Interviewer: What is the target here?

Designer: A carrier domain-containing protein from Paenibacillus, possibly just one domain of the full protein. Carrier domains hold intermediates on a flexible arm attached to a serine while partner enzymes work on them. The binder is a nanobody. Structures and outcomes alike are computed, and no assay stands behind any of them.

Interviewer: These are the two starting sequences, each numbered straight along the chain rather than by an antibody scheme.
Target: MAELLERRVKEILSSHVDIAVDIDRLEEDAQLDSIGVNSINFIRTVLDIEGEFAFQFDIDFLGYESFGTVSALVSYVRQNAS
Starting nanobody: QVQLVESGGGLVQPGGSLRLSCAASGFIFGILLMGWYRQAPGKQRELVARFALDGRTYYADSVKGRFTISGDNAKNTVYLQMNSLKPEDTAVYYCNALAVPDDTGSSSEPYWGQGTQVTVSS

Co-folded model of the target and the binder:
Amino acid sequence: MAELLERRVKEILSSHVDIAVDIDRLEEDAQLDSIGVNSINFIRTVLDIEGEFAFQFDIDFLGYESFGTVSALVSYVRQNAS
Amino acid sequence: QVQLVESGGGLVQPGGSLRLSCAASGFIFGILLMGWYRQAPGKQRELVARFALDGRTYYADSVKGRFTISGDNAKNTVYLQMNSLKPEDTAVYYCNALAVPDDTGSSSEPYWGQGTQVTVSS
């Protein structure tokens, strides 16, 4: 349920960054830019999340800077996933 | 400086068609998303259709099957073909682009057009 959603979001994130990310050791408060997220791979992450969880990100949340951390992104997805 | 220039709005009868265009002018390194939002009086702006850097498209349920978004990446232009128009489609339509200032992708910036009125009325 909530643990499965968090793991899927982390897996999607890790699939788009250029550096290796051990999702089992990834702390929820990890900064998105510290794990290699940038604006280009973040949009790819968003598009995959939108497809998997059947919603569209608000225009104000298309930048990773709006979240800051992995946990903030996961919370946003949890709030909007159907 | 980057400007989005919209065209193609106007007044049409129900069942009619319009084609909106949005061209980005100025210095642009790369576009991540381009799309159309609309806002009717007293309502919140809503996403109508979106074209992504990898070719994926999105359509709001209210316009699926009637509207088609397409892009010409060489010209930094997106089009919205609107068919079978209904009075409920009446709104100001805004072009939007999310673009990066350089090819590092370290940040991105949203750009908005001035809007073009679409009115569907007999």
Where on the target does the nanobody sit?

Designer: On a mostly nonpolar helical surface with polar edges. In the starting model, the binder's Leu32, Leu33 and Leu98 cover the target's Ile43, and Leu32 also reaches Ser39 and Ile40. Tyr37 meets the target's Ile59, and Ala52 meets Leu47. Around them, Arg50 pairs with the target's Glu50, Arg56 with Asp48, and Tyr58 hydrogen-bonds to Gln56. The CDR3 backbone bonds to Ser39 and Tyr64.

Interviewer: Take the mutant with Leu32 to Tyr in CDR1 and Ser106 to Tyr in CDR3. How does it compare with the incumbent, the starting design?

Designer: Its predicted affinity falls, so the incumbent stays. Leu32 touches the target's Ser39, Ile40 and Ile43; Tyr32 keeps only Ile40. Tyr106 holds the backbone bond to Tyr64 and adds one to Ser39, but Tyr58 loses its bond to Gln56. Tyrosine's polar hydroxyl may suit the nonpolar patch less well than leucine, though the pair can't be separated.

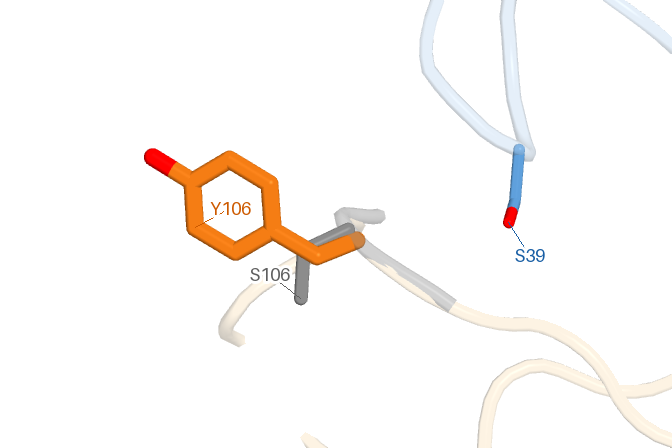
Close-up of Ser106 to Tyr beside the target's Ser39, with the old side chain gray, the new one orange and the target's residue blue. Each close-up shows one of several predicted models, with close polar atoms joined by dashes; the description keeps to bonds found in a majority of the models.

Interviewer: Next, Pro110 to Leu, late in CDR3?

Designer: Predicted binding is stronger, and Leu110 is carried forward. Pro110 has no lasting contact with the target, whereas Leu110 rests against Ile59, a plausible nonpolar match. The gain comes despite two losses: Arg56's hydrogen bond to the backbone of Leu47 and Ser108's backbone bond to Ser39.

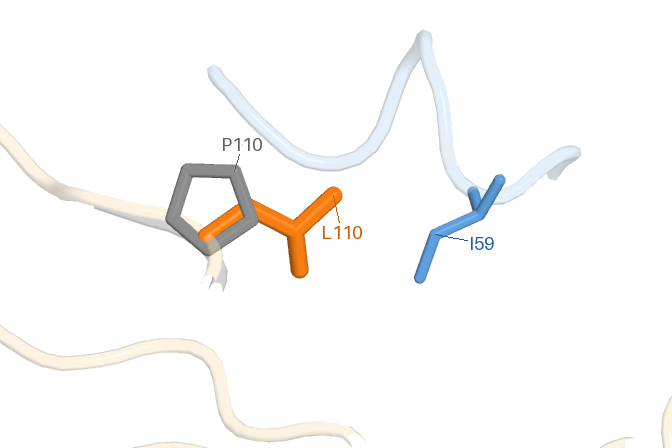
Close-up of Pro110 to Leu beside the target's Ile59.

Interviewer: On that new incumbent, Arg56 to Ile in CDR2 comes with Val100 to Leu in CDR3. What happens?

Designer: Predicted affinity increases again, and both substitutions are kept. Ile56 still covers the target's Leu47 but gives up Arg56's salt bridge with Asp48. Leu100 settles on Ile40, which Val100 only grazes. Nearby, Leu53 now contacts Ile43 and Arg44, and Asp54 forms a salt bridge with Arg44. The added nonpolar contact probably helps, but this mutant doesn't show which substitution matters more.

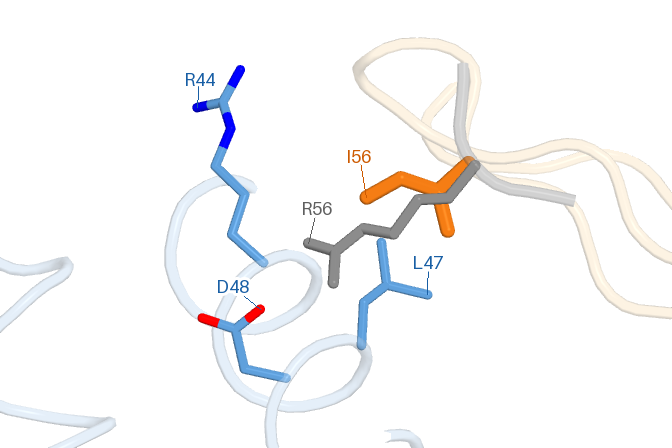
Close-up of Arg56 to Ile near the target's Arg44, Leu47 and Asp48.

Interviewer: What if Ile56 goes back to Arg, alongside Ile28 to Lys in CDR1?

Designer: Predicted binding is weaker, and the incumbent stands. Arg56 regains its salt bridge with the target's Asp48 and still touches Leu47. However, Leu53 loses Ile43 and Arg44, and Asp54 loses its salt bridge with Arg44. Position 28 has no stable contact before or after. One possible reading is that a positive charge at 56 disfavors the arrangement around the target's own positive Arg44.

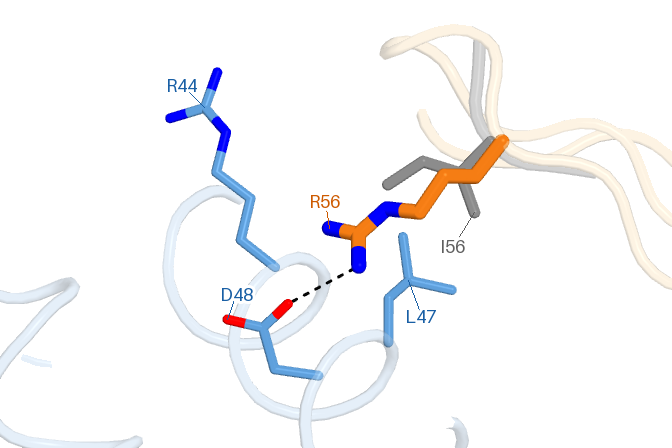
Close-up of Ile56 to Arg near the target's Arg44, Leu47 and Asp48.

Interviewer: And Asp54 to Asn with Tyr58 to Phe, both in CDR2?

Designer: That mutant drops in predicted affinity and is set aside. Asp54 pairs with the target's Arg44; Asn54 merely brushes Leu47. Phe58 still lies against Gln56 but no longer hydrogen-bonds to it. Leu53 and Ile56 lose their contacts too. The likely reason is that asparagine has no charge and phenylalanine no hydroxyl, so each gives up a polar interaction.

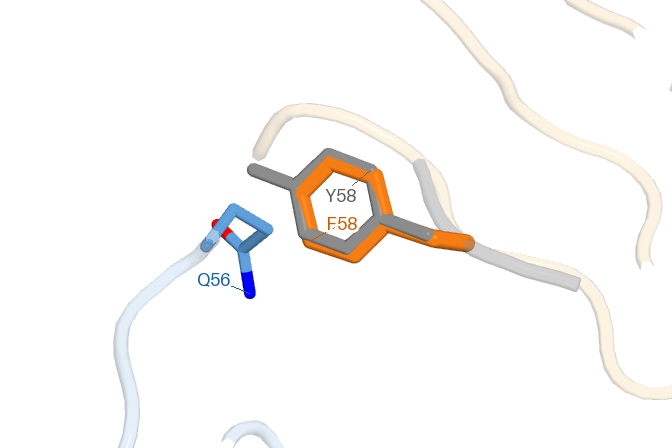
Close-up of Tyr58 to Phe beside the target's Gln56.

Interviewer: Moving to CDR3, how do Pro101 to Leu and Ser106 to Thr do together?

Designer: Predicted affinity rises, and both join the incumbent. Thr106 keeps its backbone bond to the target's Tyr64 and adds backbone bonding to Ser39. Ser108 now bonds to Ser39 through both backbone and side chain, while Gly105 and Ser107 each lose a backbone bond there. Position 101 makes no lasting contact either way. The rearranged hydrogen bonds may account for the gain, but Leu101's share is unknown.

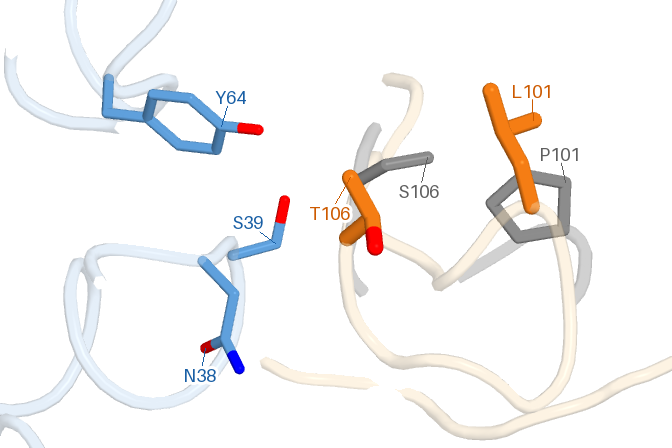
Close-up of Ser106 to Thr and Pro101 to Leu near the target's Asn38, Ser39 and Tyr64.

Interviewer: Then Tyr58 to His, paired with Gly105 to Thr in CDR3?

Designer: Predicted binding is weaker, so neither is adopted. His58 keeps both the hydrogen bond and the contact with the target's Gln56. Thr105 keeps its backbone bond to Ser39 and even adds contacts with Asn38 and Ile40, while Thr106 loses its backbone-to-backbone bond with Ser39. On balance, these contacts don't clearly explain the drop.

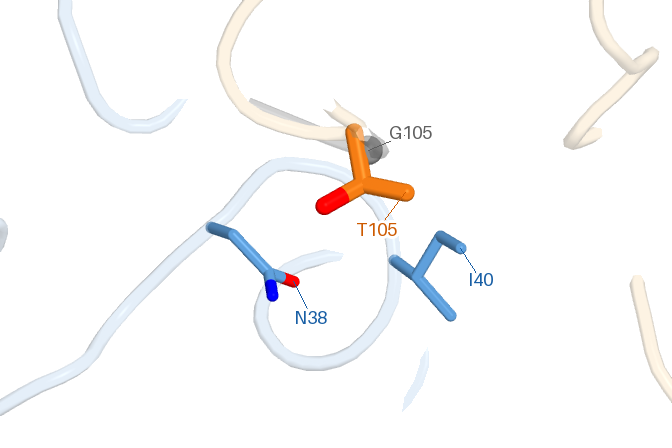
Close-up of Gly105 to Thr near the target's Asn38 and Ile40.

Interviewer: Ser108 to Asp, on its own?

Designer: Predicted affinity is essentially unchanged, and the incumbent keeps Ser108. Asp108 holds the side-chain hydrogen bond to the target's Ser39 and leans against it, but the backbone bond from 108 goes, as do Thr106's bonds to Ser39. Gains and losses may simply offset each other.

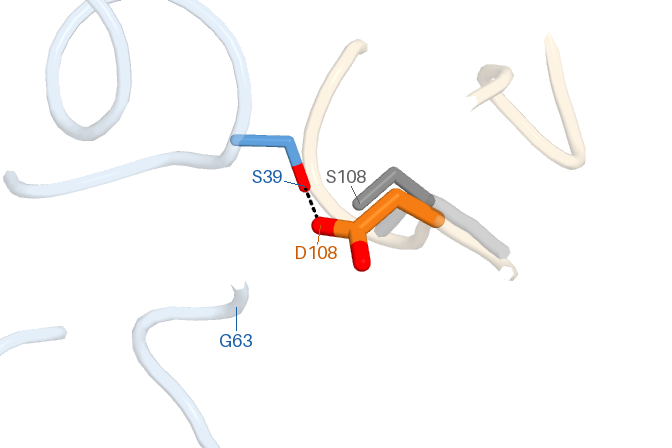
Close-up of Ser108 to Asp near the target's Ser39 and Gly63.

Interviewer: Now Leu100 to Val, again alone?

Designer: Predicted affinity decreases, and Leu100 remains. Leucine sits on the target's Ile40, while valine only skims Ile40 and Ser39; Thr106 also loses its backbone-to-backbone bond with Ser39. Valine's smaller nonpolar side chain probably covers less of the patch. Because nothing else is substituted, this mutant supports leucine at 100 directly.

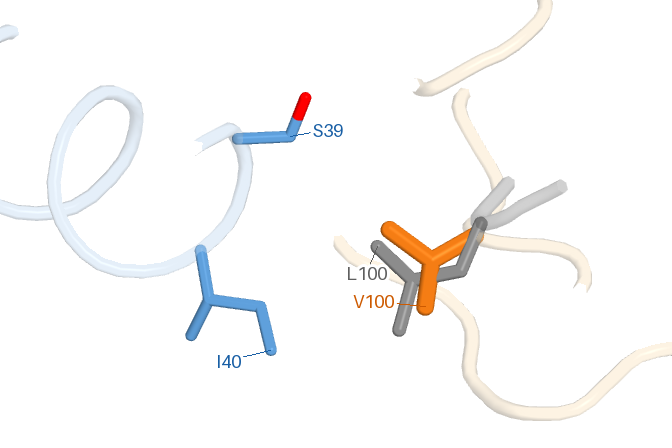
Close-up of Leu100 to Val near the target's Ser39 and Ile40.

Interviewer: What about Leu53 to His in CDR2 with Leu98 to Phe in CDR3?

Designer: This one is predicted to bind more weakly and isn't kept. His53 loses Leu53's contacts with the target's Ile43 and Arg44. Phe98 keeps Ile43 and gains Leu62. Elsewhere, Ala52 and Ile56 come away from Leu47, and Asp54 loses Arg44. Histidine's greater polarity may be a poor substitute for leucine here, though Phe98 could also contribute.

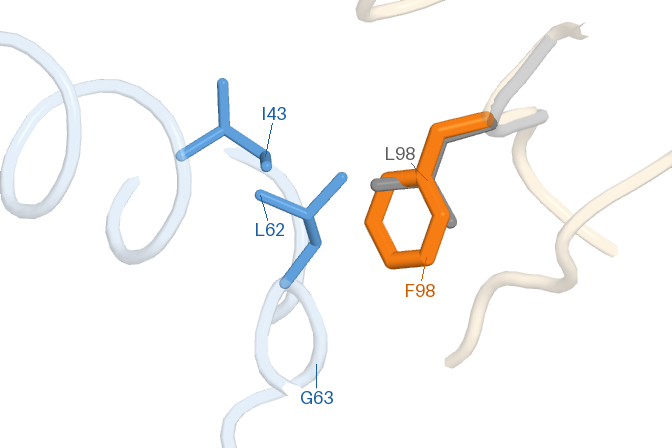
Close-up of Leu98 to Phe near the target's Ile43, Leu62 and Gly63.

Interviewer: Leu53 to Phe, then, with Ala99 to Ile in CDR3?

Designer: Predicted affinity falls, leaving the incumbent in place. Phe53 holds the target's Ile43 and Arg44 and adds Ile40, so its own contacts look fuller. Position 99 has no stable contact in either version, and Thr106 loses its backbone-to-backbone bond with Ser39. The contact picture doesn't settle why the mutant does worse.

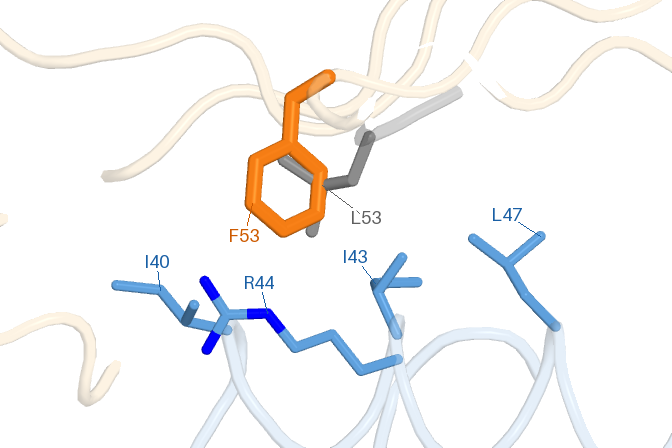
Close-up of Leu53 to Phe near the target's Ile40, Ile43, Arg44 and Leu47.

Interviewer: Leu32 to Met, with no partner?

Designer: Predicted binding is weaker, and Leu32 stays. Both residues touch the target's Ser39, Ile40 and Ile43, so the listed contacts offer no explanation. The result still isolates a preference for leucine over another nonpolar side chain.

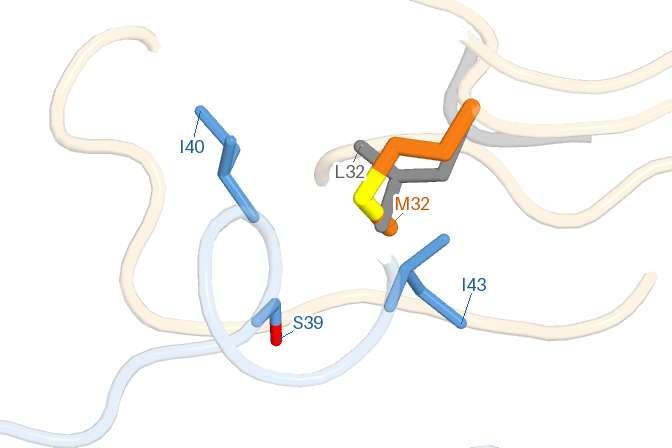
Close-up of Leu32 to Met near the target's Ser39, Ile40 and Ile43.

Interviewer: Ile56 to Phe together with Leu110 to Phe?

Designer: The mutant loses predicted affinity, and neither substitution is retained. Phe56 still covers the target's Leu47, and Phe110 keeps Ile59 while adding Leu62. More aromatic surface brings no predicted benefit, and the contacts don't say why.

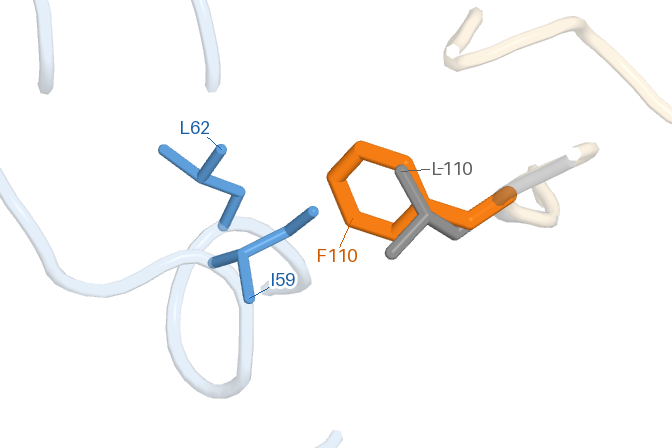
Close-up of Leu110 to Phe near the target's Ile59 and Leu62.

Interviewer: Leu53 to Phe again, this time with Tyr58 to Glu?

Designer: Again predicted affinity decreases, and the incumbent holds. Phe53 touches the target's Ile40 and Arg44 but not Ile43, and Asp54 loses its salt bridge with Arg44. Glu58 keeps the hydrogen bond to Gln56 but not the broader contact, perhaps because it lacks tyrosine's aromatic ring.

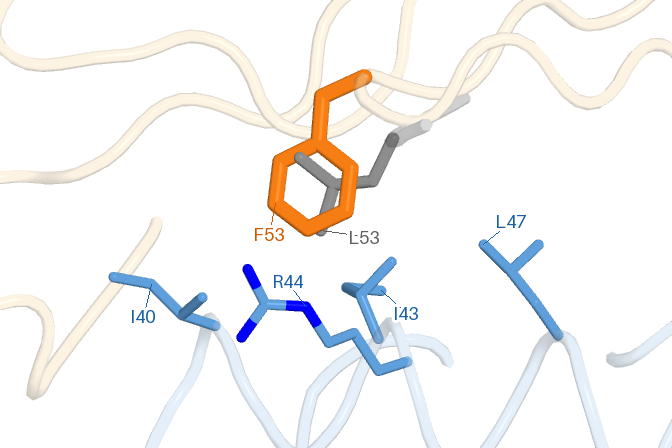
Close-up of Leu53 to Phe, in the mutant with Tyr58 to Glu, near the target's Ile40, Ile43, Arg44 and Leu47.

Interviewer: And Ala52 to Gln with Leu53 to Thr, side by side in CDR2?

Designer: Predicted binding is far weaker, and both are rejected. Gln52 still touches the target's Leu47, but Thr53 has no lasting contact. Leu33 loses Leu62, Ile56 loses Leu47, and Asp54 loses Arg44. Swapping in two more polar side chains probably suits this nonpolar area badly, though their shares can't be divided.

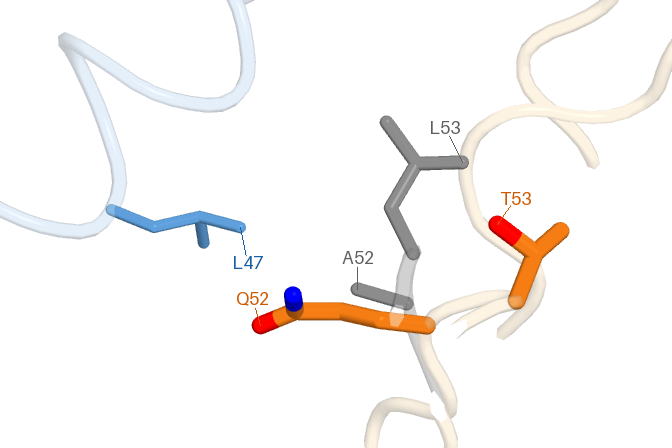
Close-up of Leu53 to Thr and Ala52 to Gln near the target's Leu47, with the old binder laid onto the new pose.

Interviewer: Leu32 to Asp in CDR1, with Ser107 to Pro in CDR3?

Designer: Predicted affinity falls sharply, and the incumbent is unchanged. In the incumbent, Leu32 covers the target's Ser39, Ile40 and Ile43, while Ser107 makes only slight contact with Ser39 and Glu65. The mutant's model is too uncertain to read contacts from. A negative charge against the nonpolar patch is a likely problem, but proline's part remains open.

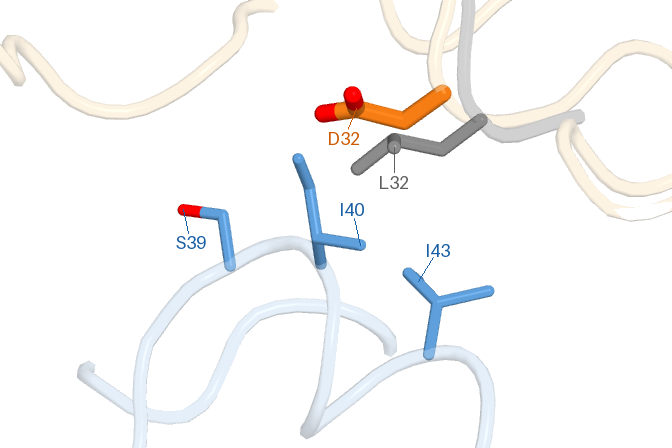
Close-up of Leu32 to Asp near the target's Ser39, Ile40 and Ile43.

Interviewer: Which design ends up as the overall best?

Designer: The incumbent carrying Arg56 to Ile, Val100 to Leu, Pro101 to Leu, Ser106 to Thr and Pro110 to Leu. Its predicted affinity is far higher than the starting design's, and its interface is modelled with confidence.
Final nanobody: QVQLVESGGGLVQPGGSLRLSCAASGFIFGILLMGWYRQAPGKQRELVARFALDGITYYADSVKGRFTISGDNAKNTVYLQMNSLKPEDTAVYYCNALALLDDTGTSSELYWGQGTQVTVSS

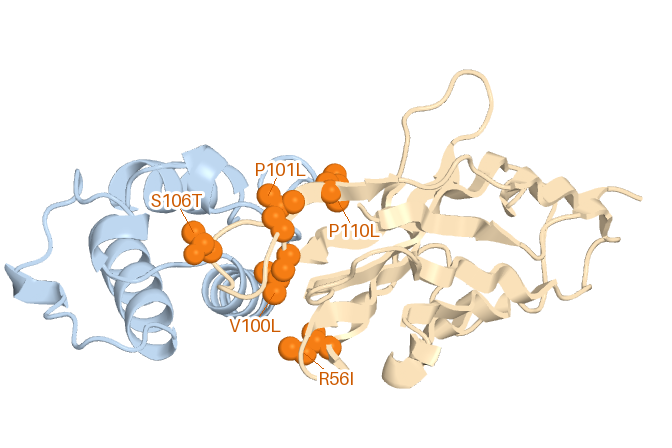
The whole final complex, with the target pale blue, the binder pale orange and the side chains that differ from the start shown as orange spheres.

Interviewer: So what does this target want from a binder?

Designer: The predictions favor a nonpolar core with selective polar contacts around it. Leucine at 32 covers the target's Ser39, Ile40 and Ile43, and even methionine alone does worse. Leucine at 100 covers Ile40 and beats valine directly. Leucine at 110 reaches Ile59 and improves on proline; phenylalanine there appears only in a weaker pair.

In CDR2, the favored set is Ala52 and Ile56 on the target's Leu47, and Leu53 on Ile43 and Arg44. Histidine, phenylalanine and threonine at 53 all occur in weaker mutants, but always with a partner substitution, so the case for leucine is suggestive. The same caution applies to arginine and phenylalanine at 56.

Interviewer: And the polar side?

Designer: Asp54 pairs with the target's Arg44, and Arg50 with Glu50, though position 50 is never varied. Tyr58 offers both a ring and a hydrogen bond to Gln56; phenylalanine, histidine and glutamate all appear in weaker pairs. Around the target's Ser39, the CDR3 backbone does much of the bonding. Threonine at 106 belongs to an improved pair, glycine at 105 is retained, and serine or aspartate at 108 is predicted to serve about equally.

Interviewer: What should a designer avoid?

Designer: The predictions argue against putting polar or charged side chains into the nonpolar core, with the steepest drops in the pairs containing Asp32 or Thr53. They also caution against judging a substitution by its own contacts alone: Arg56 regains a salt bridge and Phe53 can touch more residues, yet both mutants are predicted to bind more weakly.